# Mutating a nanobody against an FDX-ACB domain

The target is the FDX-ACB domain of the chloroplastic phenylalanine–tRNA ligase beta subunit from Phaeodactylum tricornutum.

Target sequence: SVYPKIVKDLSFIIKKNIKFDELEKIIYANGTEFLSQINLLDDYKGEFIPEKHTSLCLQLTFQSNKKTLENKEIDRIVKNLKRVLELKVQAILR

Starting nanobody, numbered sequentially: DVQLVESGGGLVQPGGSLRLSCAASGFLFGIILQGWFRQAPGKEREFIGSIGYTGGIKFYAVSEKGRFTISRDNSKNTLYLQMNSLRPEDTAVYYCAAMVVINGKFRIYWGQGTLVTVSS

All structures and outcomes here are computed rather than measured, with each effect inferred by comparing predicted interfaces.

## Mutant 1

Together, p.Gly30Ser in CDR1 and p.Gly52Thr in CDR2 greatly improve the modelled interface over the starting nanobody. Ser30 stays peripheral, while Thr52 brushes target Ile92, Leu93 and Arg94. Nearby, binder Thr54 gains a hydrogen bond to the Arg94 backbone, which may outweigh packing lost at target Ser11 and Phe12. This mutant becomes the reference, the design on which further mutations are made and judged.

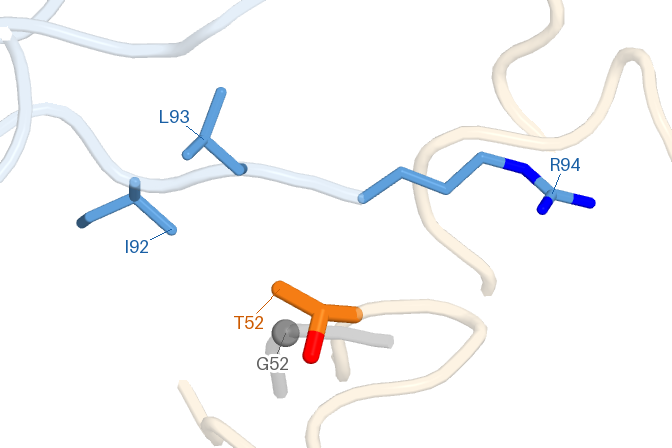
The p.Gly52Thr site, with the old residue gray, the new one orange, and target Ile92, Leu93 and Arg94 blue. Only one of the repeated predictions is pictured each time, with dashes for its possible hydrogen bonds; the description keeps to bonds found in a majority of the models.

## Mutant 2

Predicted affinity falls with p.Ser50Leu and p.Phe59Leu in CDR2. Ser50 hydrogen-bonds to the backbone of target Phe48; leucine has no hydroxyl and meets target Pro50 instead. The smaller Leu59 only grazes target Pro50 and Ile92, where the ring rested. Either loss could matter.

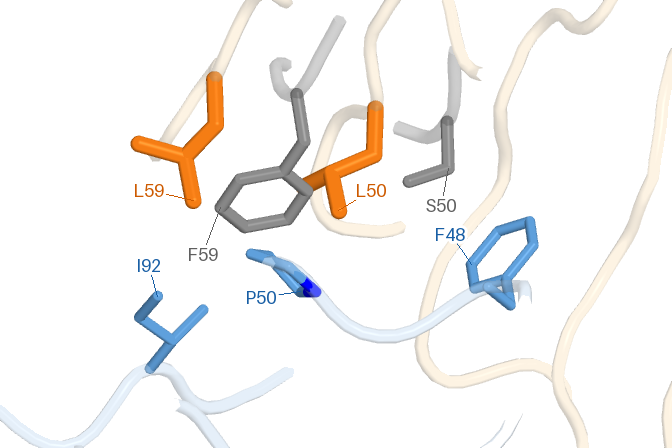
The p.Phe59Leu and p.Ser50Leu sites beside target Phe48, Pro50 and Ile92.

## Mutant 3

The calculation favors p.Ile32Phe in CDR1 with p.Tyr53Trp in CDR2, and both join the reference. Where Ile32 hardly reached the target, Phe32 lies across Ser11, Phe12, Ile13 and Arg94. Trp53 keeps tyrosine's contact with target Arg94. A broad ring covering the strand is the likelier explanation, though neither mutation is tested alone.

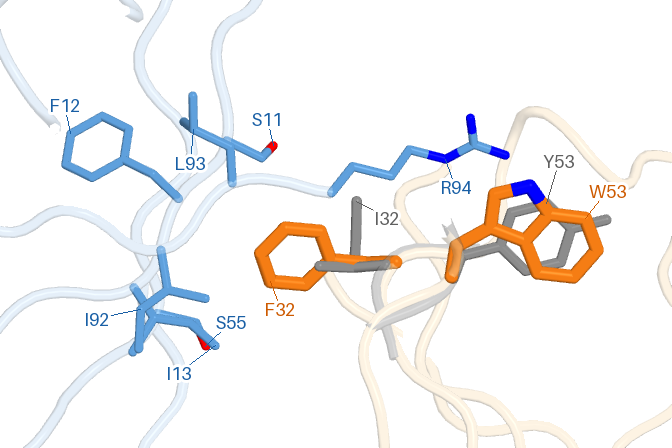
The p.Ile32Phe and p.Tyr53Trp sites with target Ser11 to Ile13 and Arg94.

## Mutant 4

Combining p.Gln34Met in CDR1 with p.Ser50Leu is predicted to impair binding. Position 34 remains marginal to target Phe48, while Leu50 again forfeits serine's hydrogen bond. The backbones of binder Leu28, Phe29 and Ile31 also lose their bonds to target Arg94, so lost polar contacts are a plausible cause.

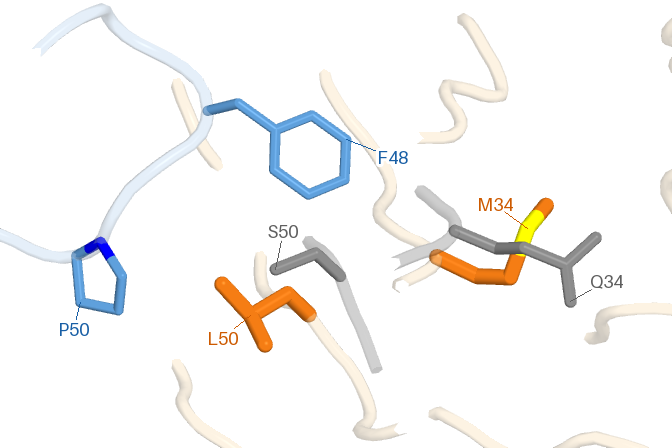
The p.Ser50Leu and p.Gln34Met sites near target Phe48 and Pro50.

## Mutant 5

With p.Gly55Val in CDR2 and p.Met99Leu and p.Val101Ile in CDR3, the modelled interaction gets stronger. Val55 makes a main-chain hydrogen bond with target Arg94, Leu99 preserves methionine's contacts with target Tyr44 and Phe48, and the longer Ile101 settles against target Cys57. The gains apparently outweigh the Arg94 contacts lost by binder Leu28, Trp53 and Thr54. All three mutations enter the reference.

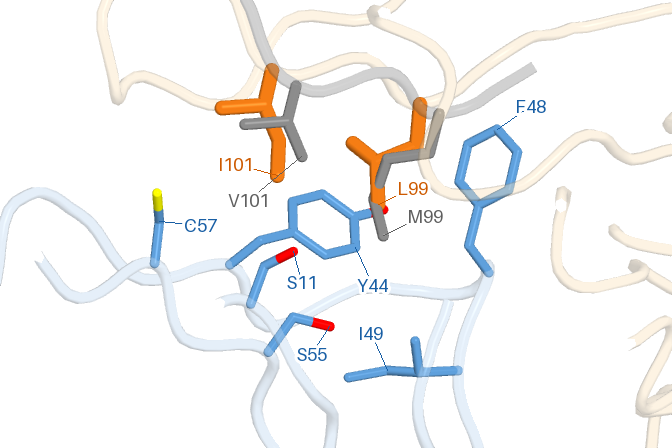
The p.Met99Leu and p.Val101Ile sites with target Tyr44, Phe48 and Cys57.

## Mutant 6

The set p.Ser30Asp, p.Ser50Ile and p.Phe106Lys is strongly disfavored by the calculation. In CDR3, Phe106 spans two target strands, Asp42 to Tyr44 and Ser55 to Cys57. Lysine forms a salt bridge with Asp42 but keeps only the Tyr44 packing. Ile50 also loses serine's hydrogen bond, so the cost may be shared; Asp30 stays peripheral.

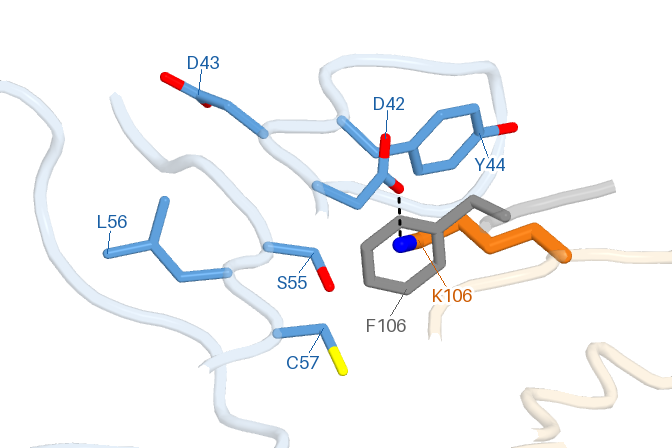
The p.Phe106Lys site against target Asp42 to Tyr44 and Ser55 to Cys57.

## Mutant 7

Pairing p.Ser50Leu with p.Phe106Asn makes predicted affinity fall sharply. Asn106 hydrogen-bonds to target Asp42 and Ser55 but gives up most of the ring's packing, and Leu50 lacks the bond to target Phe48. The new polar contacts seem poor compensation.

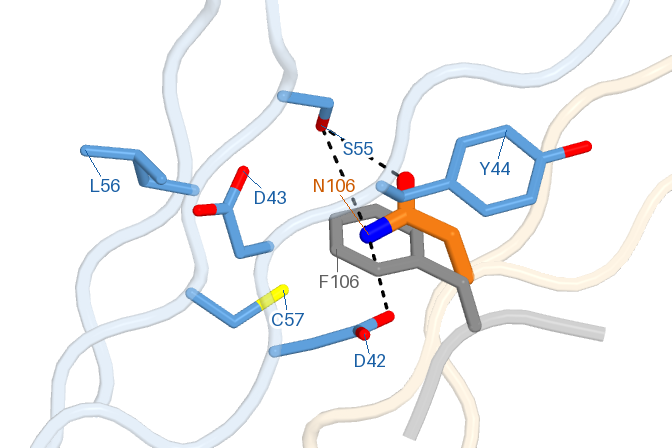
The p.Phe106Asn site with target Asp42, Tyr44 and Ser55.

## Mutant 8

In CDR1, p.Leu28Thr, p.Phe29Ser and p.Ser30Glu leave predicted affinity essentially unchanged, and the reference stands. Positions 28 and 30 only skim target Arg94 before and after. Position 29 bonds to it through the backbone, which serine supplies just as well.

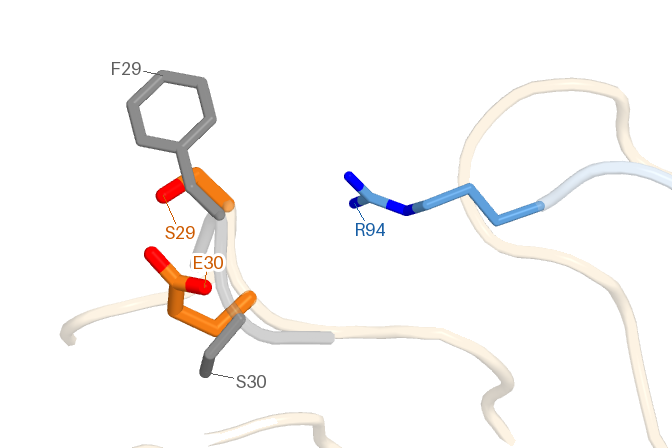
The p.Phe29Ser and p.Ser30Glu sites beside target Arg94.

## Mutant 9

With p.Phe32Asp and, in CDR3, p.Ile108Tyr, the modelled interface deteriorates. The short, charged Asp32 retains target Arg94 but loses Ser11, Phe12, Ile13 and Ser55. Tyr108 keeps target Phe48 and adds packing and a hydrogen bond at Tyr44, apparently too little to replace the missing ring.

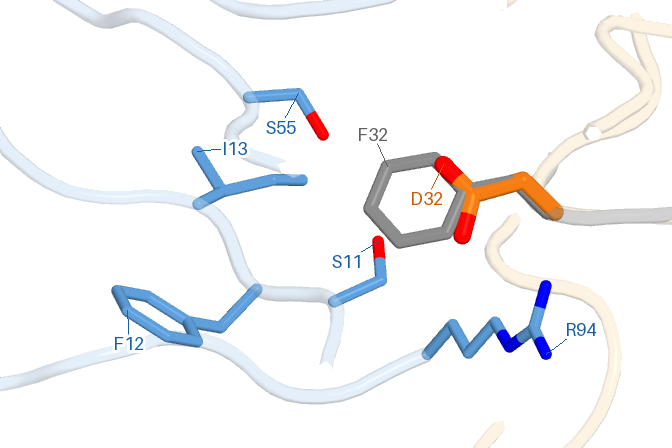
The p.Phe32Asp site with target Ser11 to Ile13, Ser55 and Arg94.

## Mutant 10

The calculation is roughly indifferent to p.Leu28Val with p.Val55Thr, so neither is kept. Position 28 loses only a glancing contact. Thr55 preserves the main-chain bond and adds packing and hydrogen bonds at target Leu93 and Arg94. The contacts do not explain why no gain follows.

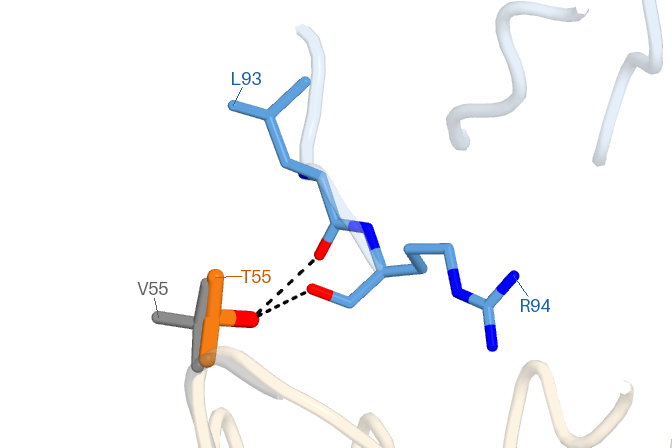
The p.Val55Thr site beside target Leu93 and Arg94.

## Mutant 11

After p.Phe29Ser and p.Thr54Ala, the modelled interaction is about as strong as in the reference, which stays. Ser29 maintains the backbone bond to target Arg94, and position 54 remains at its fringe, suggesting that neither original side chain contributes much now.

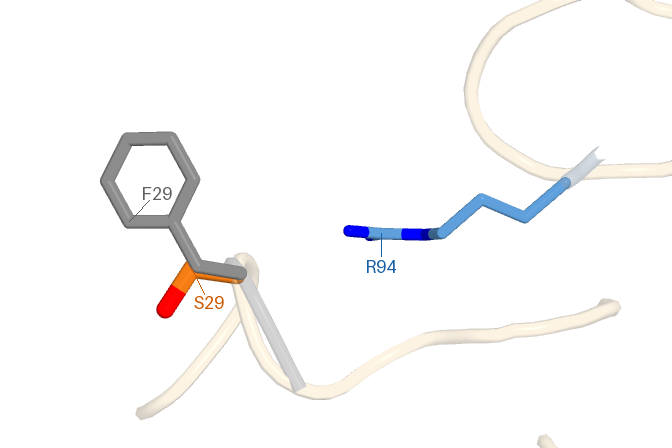
The p.Phe29Ser site next to target Arg94.

## Mutant 12

Introducing p.Phe32Asp, p.Ile57Phe and p.Ile108Ser weakens the modelled interaction. Asp32 trades the ring's broad packing for a hydrogen bond to target Ser55. Phe57 in CDR2 still meets target Ile92, and Ser108 still meets target Phe48. Position 32 is again the main suspect, although binder Phe47 and Ser50 also lose some packing.

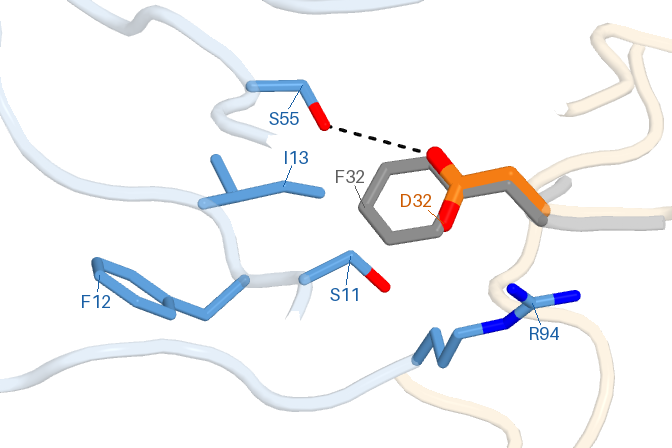
The p.Phe32Asp site among target Ser11 to Ile13, Ser55 and Arg94.

## Mutant 13

Together, p.Leu33Tyr in CDR1 and p.Thr52Val are predicted to impair binding severely. Tyr33 presses against target Ile13, Phe48 and Ile49, which leucine only brushed, while Val52 loses threonine's contact with target Arg94. Binder Val55 loses its main-chain bond, and Phe59 its packing against target Ile13 and Ile92. Tyrosine's bulk or the missing threonine hydroxyl may displace CDR2.

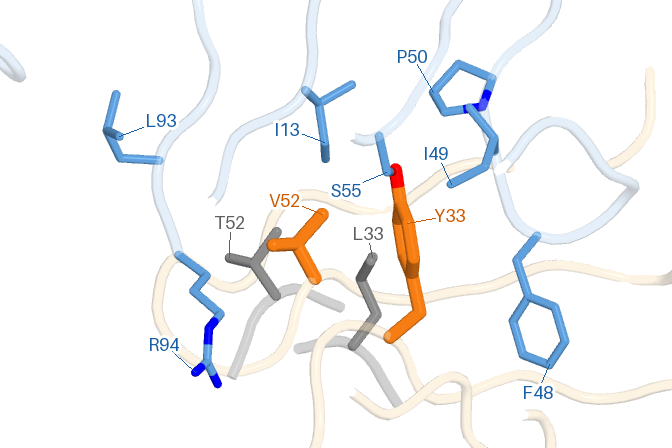
The p.Leu33Tyr and p.Thr52Val sites with target Ile13, Phe48, Ile49 and Arg94.

## Mutant 14

Predicted affinity holds about level with p.Thr54Val and p.Val55Ile, and neither is adopted. Val54 gains contact with target Arg94 and Ile55 with target Leu93, while the main-chain bond persists. Extra nonpolar contact here seems to add little.

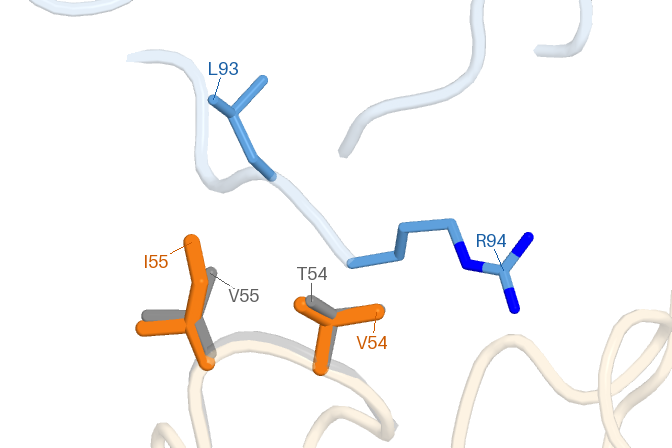
The p.Val55Ile and p.Thr54Val sites beside target Leu93 and Arg94.

## Mutant 15

The modelled interface deteriorates greatly with p.Phe29Tyr and p.Phe106Leu. Tyr29 keeps the backbone bond to target Arg94. Leu106 retains its backbone bond to target Asp42, but its packing shrinks to Tyr44 and Cys57. Hydrophobicity alone appears insufficient without the flat ring.

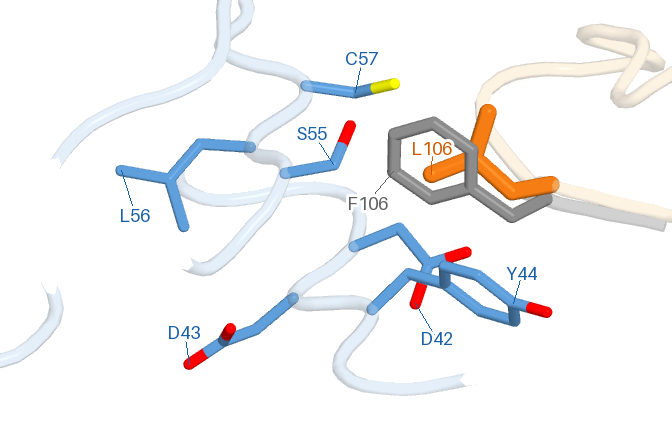
The p.Phe106Leu site with target Asp42, Tyr44 and Cys57.

## Mutant 16

In CDR3, p.Ala98Met and p.Phe106Val make the modelled interaction much weaker. Met98, like alanine, scarcely reaches target Phe48. Val106 keeps the backbone bond but rests only against target Tyr44, and binder Phe29 loses its bond to target Arg94. Removal of the ring is again the likely cause.

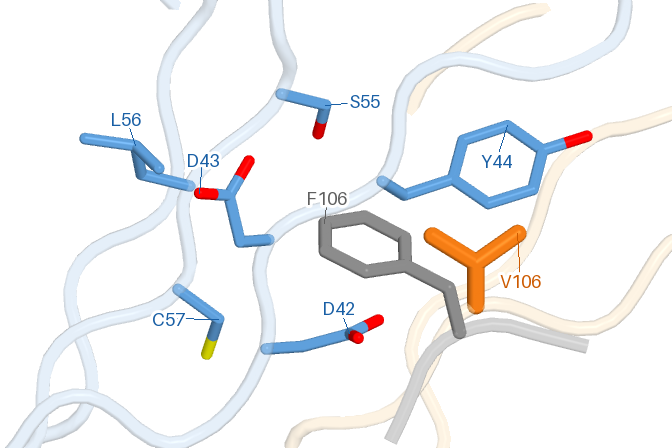
The p.Phe106Val site facing target Asp42 to Tyr44 and Ser55 to Cys57.

## Mutant 17

The combination of p.Leu33Ile, p.Thr54Ala and p.Lys105Arg makes little difference to predicted binding and is not kept. Ile33 sits more firmly against target Phe48, and Ala54 stays peripheral. In CDR3, Arg105 preserves lysine's hydrogen bond to the backbone of target Leu41 but loses its packing against Asp42.

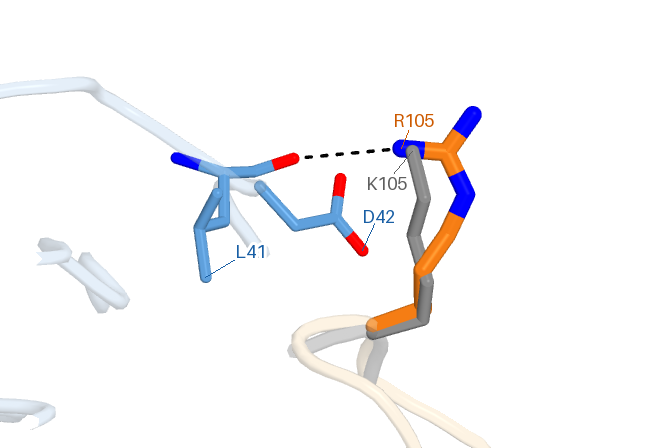
The p.Lys105Arg site near target Leu41 and Asp42.

## What the predictions favor

The best design is mutant 5, whose interface is confidently predicted and greatly improved over the start. It carries p.Gly30Ser, p.Ile32Phe, p.Gly52Thr, p.Tyr53Trp, p.Gly55Val, p.Met99Leu and p.Val101Ile.

Final sequence: DVQLVESGGGLVQPGGSLRLSCAASGFLFSIFLQGWFRQAPGKEREFIGSITWTVGIKFYAVSEKGRFTISRDNSKNTLYLQMNSLRPEDTAVYYCAALVIINGKFRIYWGQGTLVTVSS

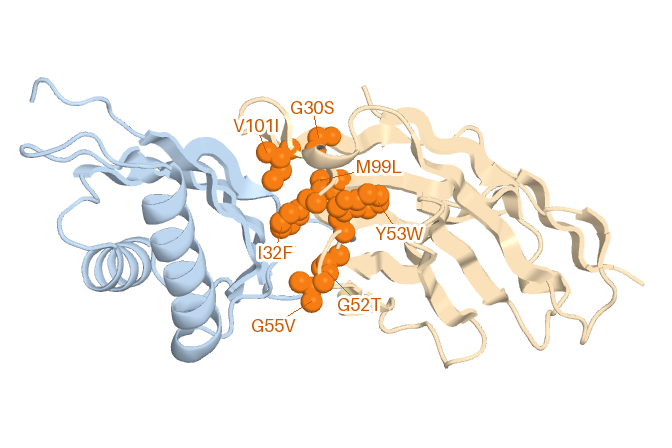
The final complex, with the target pale blue, the binder pale orange and the mutated side chains as orange spheres.

Since mutations always come in groups, preferences at single positions are inferred. The predictions favor phenylalanine at binder position 106, bridging the target strands around Tyr44 and Cys57, and at position 32, covering target Ser11 to Ile13. Target Phe48 suits a nonpolar surround of binder Phe37, Phe47, Ala97, Leu99 and Ile108, with the small Ser50 bonding to its backbone. Hydrophobic binder Ile57 and Phe59 cover target Ile92, and binder Ile101 meets target Cys57. Target Arg94 is held by binder Thr52 and the backbone at 29, 31 and 55, and the side chains at 28 to 30, 54 and 55 tolerate change.

The calculations argue against trading either key phenylalanine for a smaller or polar residue, even one that gains a hydrogen bond or salt bridge. They also disfavor designs with a bulky aliphatic residue at binder position 50, or with Tyr33 and Val52 together.